A lone phenylalanine, the only aromatic residue of the site, sits among the helices of our target, a DUF1844 domain-containing protein from Actinomycetota. Around it lie small hydrophobic side chains and a scattering of polar and charged ones.

Here is the target: MAEGAVPTEQELLESLDRIGVADVLVQALATTASIGFRRVSADTRDLPQVRLAIEALRALEPVLRESGADEAVVRDLEQARMNLQLAYAKAVTEHEQQPSDDGV

And here is our starting minibinder, 92 residues long: SSNEVAEEAAETWKEKAKTSKGEAKVFALFMEALLKVFLDREESVKVFDKVAEMLKNKPGIRDLAYLQFIRLIYAQGDKKTALKLLDRMIKQ

This is the structural model for those sequences.
């Protein structure tokens, strides 16, 4: 009776074995998105890396959705991708408008 | 500011975490912590400590989060912080 209220070491180890592909993908895509936001920022801009992050998010979000990942997590990740796409578009426009940096 | 996009994103996740529960809250805090690695390393670690505490009953998932976070810090050149966090992960 009392033994059943506290998980055994075996029960804890079995919990660890439940890591799925979705768990790995969620964390990897979170990291991918954060790198994208870093690389779209003017100080550390690397637009090819931003585009790669956007493409990876777009390709793998359907896999996450079908995996049964938490719906709110998937939606929030999709929103992050869309925000990154908006920031990317603004960054491209800034290059086309010829910033005044040469005036220094 | 040249980091305005990353800063705004980090603040958005911070606010989203306040109104989220369960896995969505953990995810929002994790996003805030990851973005803050580039902005404010000390605050990033404090936010990550909240993520780790929320995952204390899911040690496999917690260890995955630690390793992703540690790799990003290490990639930024802060090997000392990365090693301290690795030690923390192992001793918890």
């Amino acid at each position: 009776m009392a033994e059943g209220a506290v998980p055994t070491e075996q029960e804890l180890l079995e919990s660890l074995d439940r890591i799925g592909v979705a768990d790995v993908l969620v964390q990897a895509l979170a990291t991918t998105a954060s790198i994208g936001f870093r690389r779209v920022s003017a100080d550390t801009r690397d637009l090819p890396q931003v585009r790669l992050a956007i493409e990876a998010l777009r390709a793998l979000e359907p896999v996450l959705r079908e995996s049964g990942a938490d719906e709110a997590v998937v939606r929030d990740l999709e929103q992050a991708r869309m925000n990154l796409q908006l920031a990317y578009a603004k960054a491209v426009t800034e290059h086309e408008q010829q910033p005044s940096d040469d005036g220094v | 500011s040249s980091n305005e996009v990353a800063e705004e994103a980090a603040e958005t996740w911070k606010e989203k975490a306040k109104t989220s529960k369960g896995e969505a809250k953990v995810f929002a805090l994790f996003m805030e912590a990851l973005l803050k690695v580039f902005l404010d390393r000390e605050e990033s670690v404090k936010v990550f400590d909240k993520v780790a505490e929320m995952l204390k009953n899911k040690p496999g998932i917690r260890d995955l989060a630690y390793l992703q976070f540690i790799r990003l810090i290490y990639a930024q050149g802060d090997k000392k912080t990365a090693l301290k966090l690795l030690d923390r992960m192992i001793k918890q």

Every structure and binding effect we discuss is computed, and none is measured.

That phenylalanine is the target's F37, and the binder meets it with V5 and A9 from helix 1 and L35 from helix 2. Helix 2 also covers the target's A30, while helix 4 lies against its Q27. Each trial mutates the best design so far, which we call the working design.

We begin with F27W: if the binder takes it on, its engagement with the target will likely be impaired. On helix 2, the binder's F27 nestles among target residues V26, A30, V73, D76 and L77. Tryptophan keeps V26 and V73 and reaches Q27, but gives up the rest, suggesting that its larger ring fits poorly.

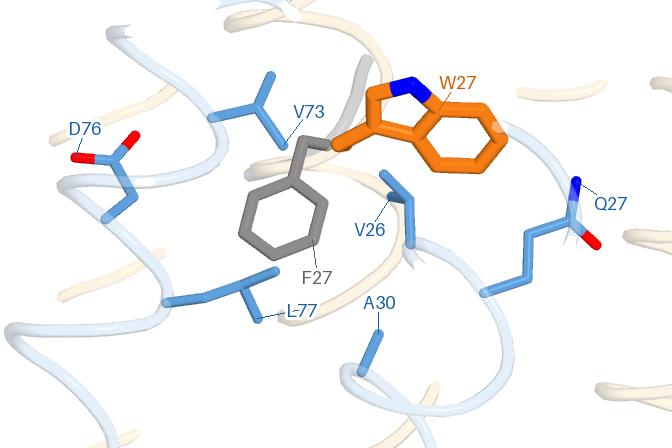
F27W beside target V26, A30, V73 and L77, with the old side chain gray, the new one orange and target residues blue. Each close-up shows one of several predicted models, with close polar atoms joined by dashes; some don't hold up in repeat predictions, and the text doesn't count them.

For L35K with F38W, the model expects binding to fall sharply. These helix 2 positions ordinarily cover the target's S34, F37 and R38, and the variant cannot be placed reliably. Charge against an aromatic patch, extra bulk, or both could be responsible.

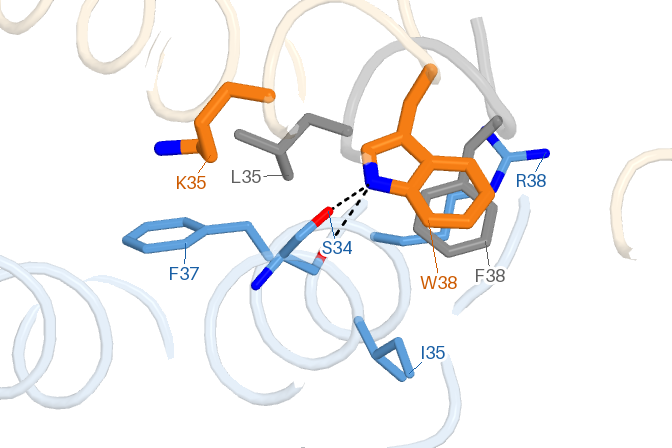
L35K and F38W with target S34, I35, F37 and R38.

With A6V and I61R, the predicted grip is about as tight as before. Valine on helix 1 rests against the target's F37, which alanine only grazes. Arginine on helix 4 keeps contact with target D23 but loses a backbone hydrogen bond to Q27. Elsewhere, binder S2 loses its bond to target A42, while binder E23 escapes the like charge of target D70. Gains and losses may cancel, and neither mutation is kept.

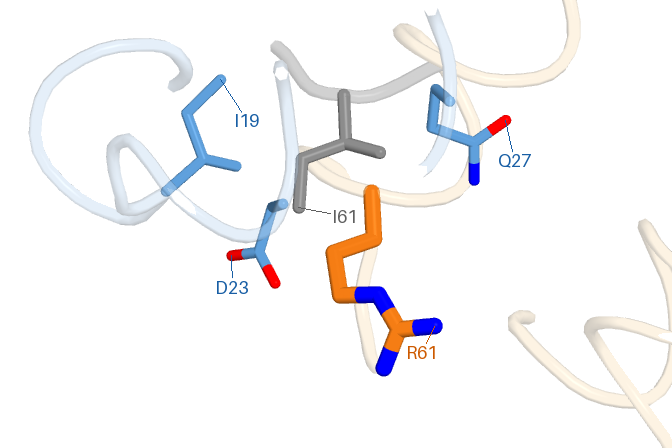
I61R with target I19, D23 and Q27.

The variant carrying E23R and F30Y is predicted to bind less tightly than the working design. On helix 2, E23 sits near the target's D70, and F30 lies on its Q27 and A30. Arginine facing aspartate sounds attractive, but without a dependable pose we cannot explain the loss through contacts.

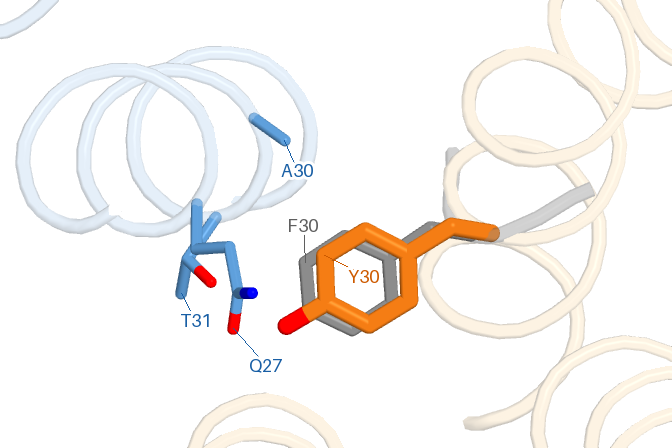
F30Y with target Q27, A30 and T31.

Here's what F27R does in the model: it lowers affinity greatly, leaving no trustworthy pose. The phenylalanine's target neighbours, including V26, V73 and L77, are mostly hydrophobic. Burying a charge there probably costs more than the nearby D76 can repay.

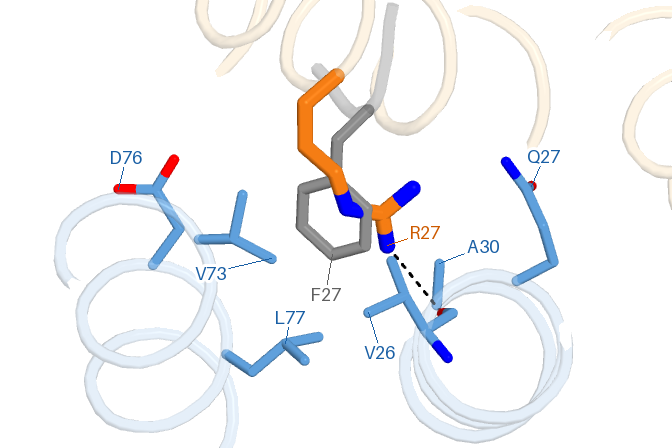
F27R with target V26, V73, D76 and L77.

If the binder takes on A9K and A24L, its engagement will likely be severely impaired. A9 on helix 1 touches the target's F37, and A24 on helix 2 just brushes its A72 and V73. The new arrangement is uncertain, but either alanine may occupy a space too small for a long side chain.

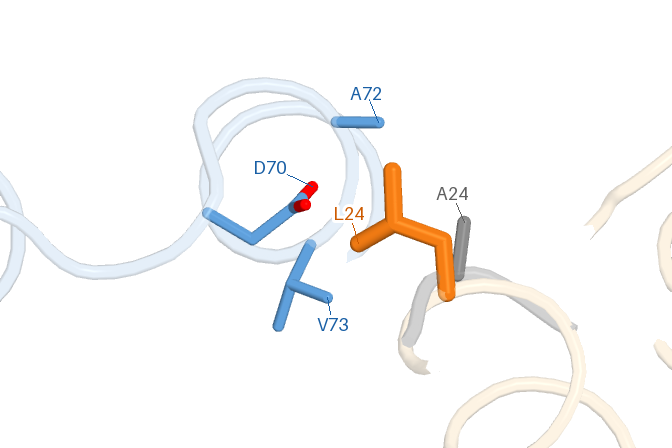
A24L laid onto the earlier pose, near target D70, A72 and V73.

For I61V with Q68H, both on helix 4, the model expects binding to rise. Valine preserves the contact with target D23 and the backbone hydrogen bond to Q27. Histidine still touches the target's Q27, adds A28 and hydrogen-bonds to T31, which the binder's L72 now also reaches. The new contacts point toward histidine, although this trial cannot separate the pair. Both enter the working design.

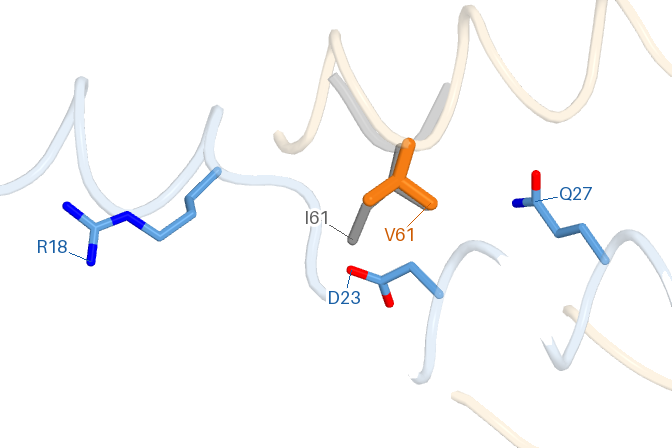
I61V with target R18, D23 and Q27.

With A24Y, K58P and L64V, the predicted grip is far looser than before, and no reliable pose emerges. Tyrosine may crowd the target's A72 and V73. Proline constrains a binder loop near target L16, and valine shortens a helix 4 side chain that reaches target V24 and Q27. Any of these could hurt.

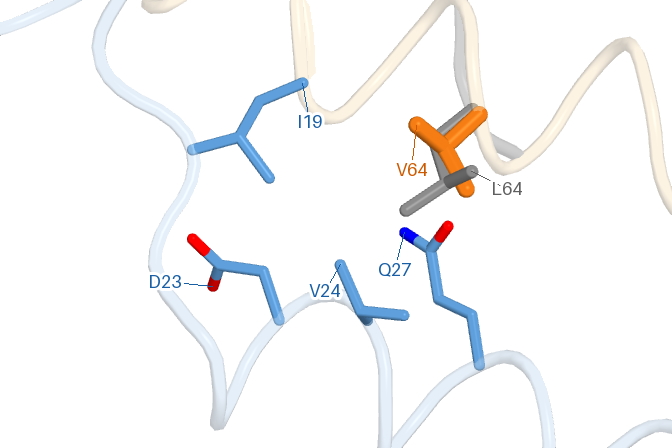
L64V laid onto the earlier pose, near target I19, D23, V24 and Q27.

The N3K, K16I and P59D variant forms a much weaker modelled complex than the working design, with uncertain geometry. Isoleucine cannot make the salt bridge from helix 1 to the target's D76, and aspartate at the start of helix 4 could repel the target's D17. The binder's loop residue N3 only skims target S41, D43 and T44, so its part is unclear.

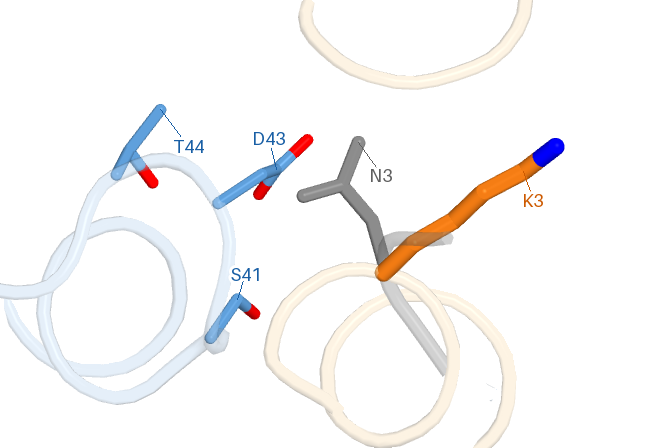
N3K laid onto the earlier pose, near target S41, D43 and T44.

Here's what K16E, L72I and Q76A do together: they lower predicted affinity. On helix 4, isoleucine retains the target's T31 and I35, and alanine loses only a glancing touch on its R38. The likeliest culprit is glutamate, which turns the salt bridge with target D76 into a meeting of negative charges.

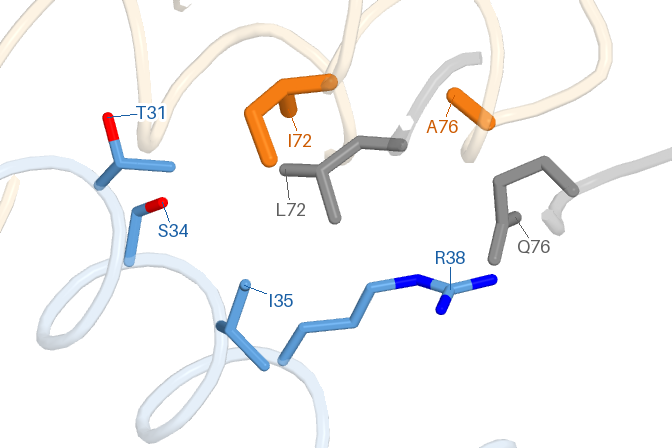
L72I and Q76A with target T31, S34, I35 and R38.

If we introduce F30Y and V61N, engagement will likely suffer badly. Yet tyrosine still lies on the target's Q27 and A30, and asparagine keeps valine's contacts with D23 and Q27. The contacts don't explain this result, though burying new polar groups might carry a cost.

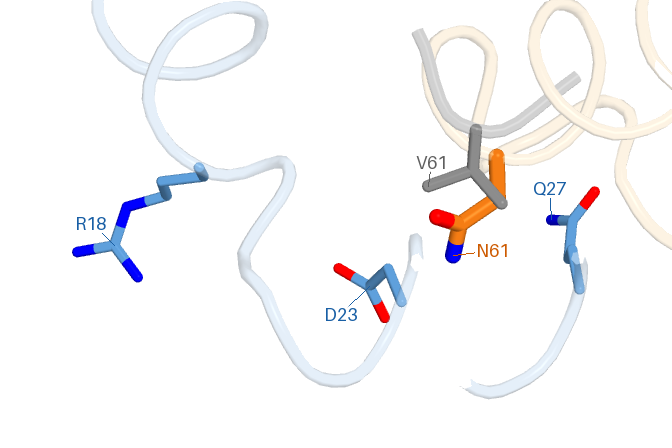
V61N with target R18, D23 and Q27.

For L35Y, L64M and L72Y, the model expects binding to drop steeply. The binder's L35 covers target S34 and F37, its L64 covers V24 and Q27, and its L72 covers T31 and I35. Longer or bulkier replacements may not fit, but with no settled pose we cannot single one out.

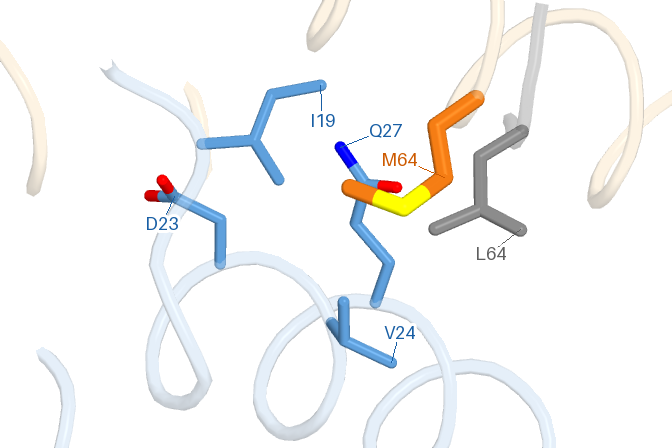
L64M with target I19, D23, V24 and Q27.

The Q76E variant's predicted grip is tighter than before. On helix 4, glutamine hardly reaches the target's R38, whereas glutamate forms a salt bridge with it. The two side chains are almost the same size, so charge is the natural explanation. We carry Q76E forward.

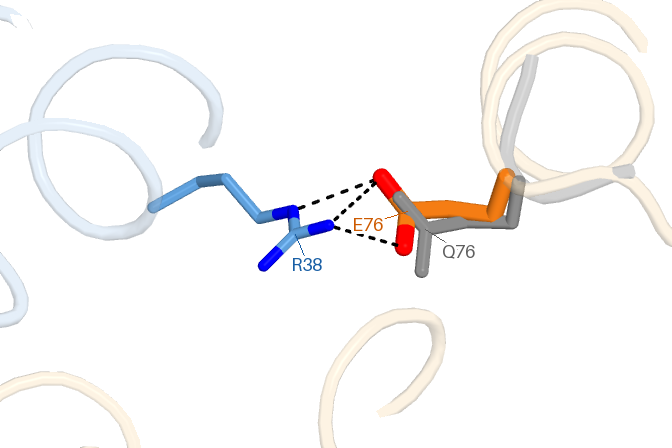
Q76E with target R38.

The F27H variant is computed to bind less tightly than the working design. Histidine holds the target's V73 and L77 but loses V26, A30 and D76. Taken with tryptophan and arginine, this suggests that the pocket prefers both the size and the nonpolar character of phenylalanine.

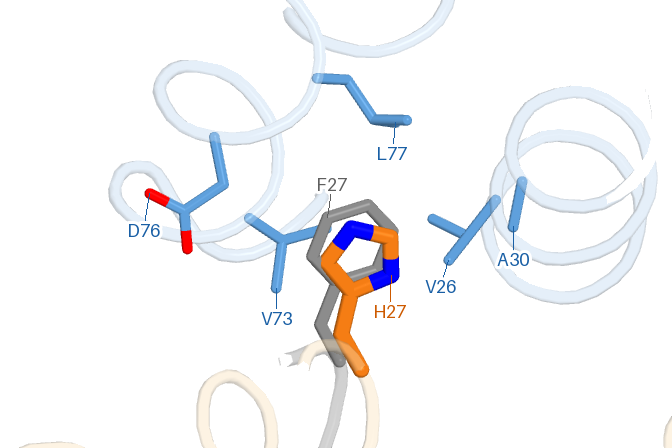
F27H with target V26, A30, V73, D76 and L77.

Here's what V5P and V26T do to this binder: they raise predicted affinity. Position 5 shifts from the target's F37 and V40 to V40 and S41, while binder position 26, on helix 2, makes no lasting contact either way. Proline is often comfortable at the start of a helix, as it is placed here, but the contacts offer no clear cause. Both mutations stay.

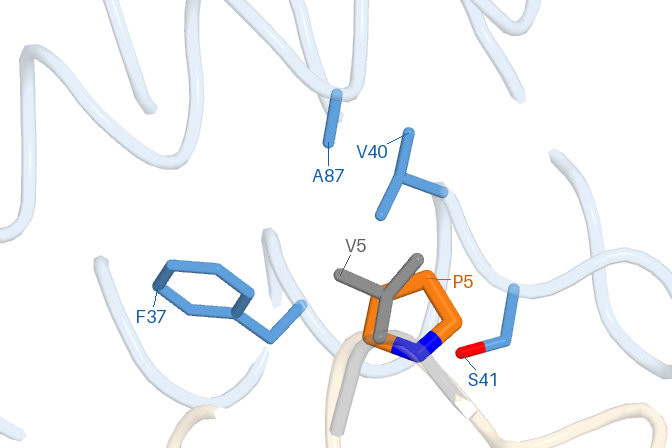
V5P with target F37, V40, S41 and A87.

If the binder takes on F38E, P59D and A65M, its engagement will likely be greatly impaired. Glutamate gains a salt bridge to target R38 but loses S34, and position 59 has no steady contact before or after. Methionine keeps the backbone bond to target Q27 and adds packing there. Meanwhile, binder L64 gains target I19, but binder L72 leaves T31 and I35. Apparently a new salt bridge need not make up for disturbed packing.

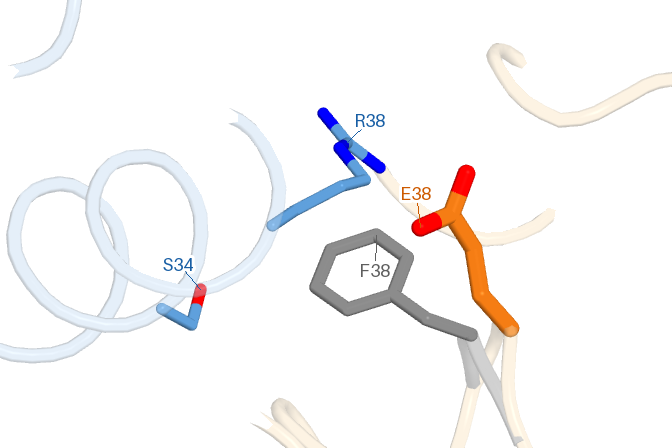
F38E with target S34 and R38.

For W13F, M54L and R71A, the model expects binding to rise. The smaller ring on helix 1 moves from the target's D76 to A80, plausibly a better hydrophobic partner. Binder positions 54 and 71, on helices 3 and 4, make no steady target contact. Binder F27 loses target A30, and H68 loses A28 and its hydrogen bond to T31, so contacts alone don't account for the gain. All three mutations are kept.

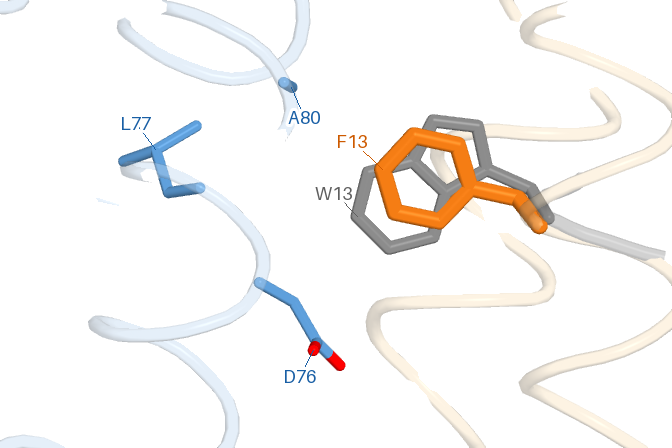
W13F with target D76, L77 and A80.

With E23K and H68Q, the predicted grip is essentially no tighter or looser. Lysine stays against the target's D70 and removes the like-charge pairing. Glutamine hydrogen-bonds to target T31 but gives up histidine's bond to Q27 and its packing against both. The effects may offset each other, and the working design stands.

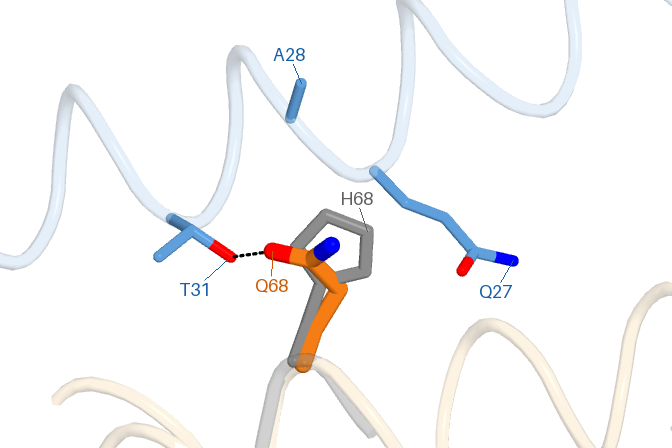
H68Q with target Q27, A28 and T31.

Our best design therefore carries V5P, W13F, V26T, M54L, I61V, Q68H, R71A and Q76E. It is predicted to bind far better than the start, through a confidently modelled interface.

Here is its sequence: SSNEPAEEAAETFKEKAKTSKGEAKTFALFMEALLKVFLDREESVKVFDKVAELLKNKPGVRDLAYLHFIALIYAEGDKKTALKLLDRMIKQ

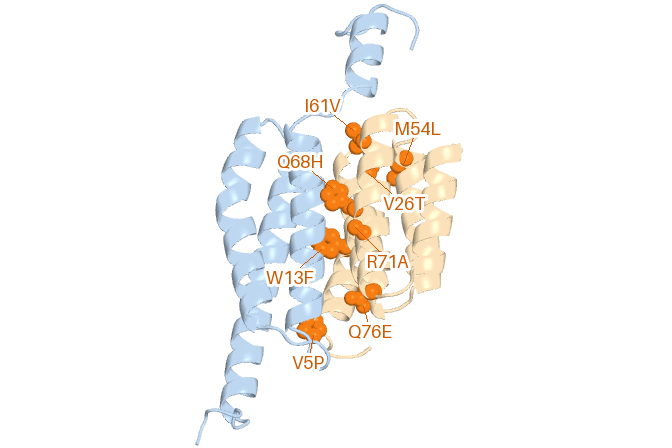
The whole final complex, with the target pale blue, the binder pale orange and side chains that differ from the start as orange spheres.

So what does this target want? The predictions favor a hydrophobic face on binder helix 2, with F27 among the target's V26, V73 and L77, then F30, M31 and L34 over its A30, and L35 and F38 along its S34, F37 and R38. On helix 1, they favor small side chains against target F37, with P5 and F13 present in winning combinations. On helix 4, they favor V61, L64, A65 and H68 around target Q27, and L72 against I35. Opposite charges flank this core, with binder K16 meeting target D76 and binder E76 meeting target R38.

The predictions argue most directly against replacing the binder's F27. From combined mutations, and so less certainly, they also discourage bulk at binder positions 9 and 24, tyrosine at 30, loss of the positive charge at 16, and trading hydrophobic packing for charge at 35 or 38.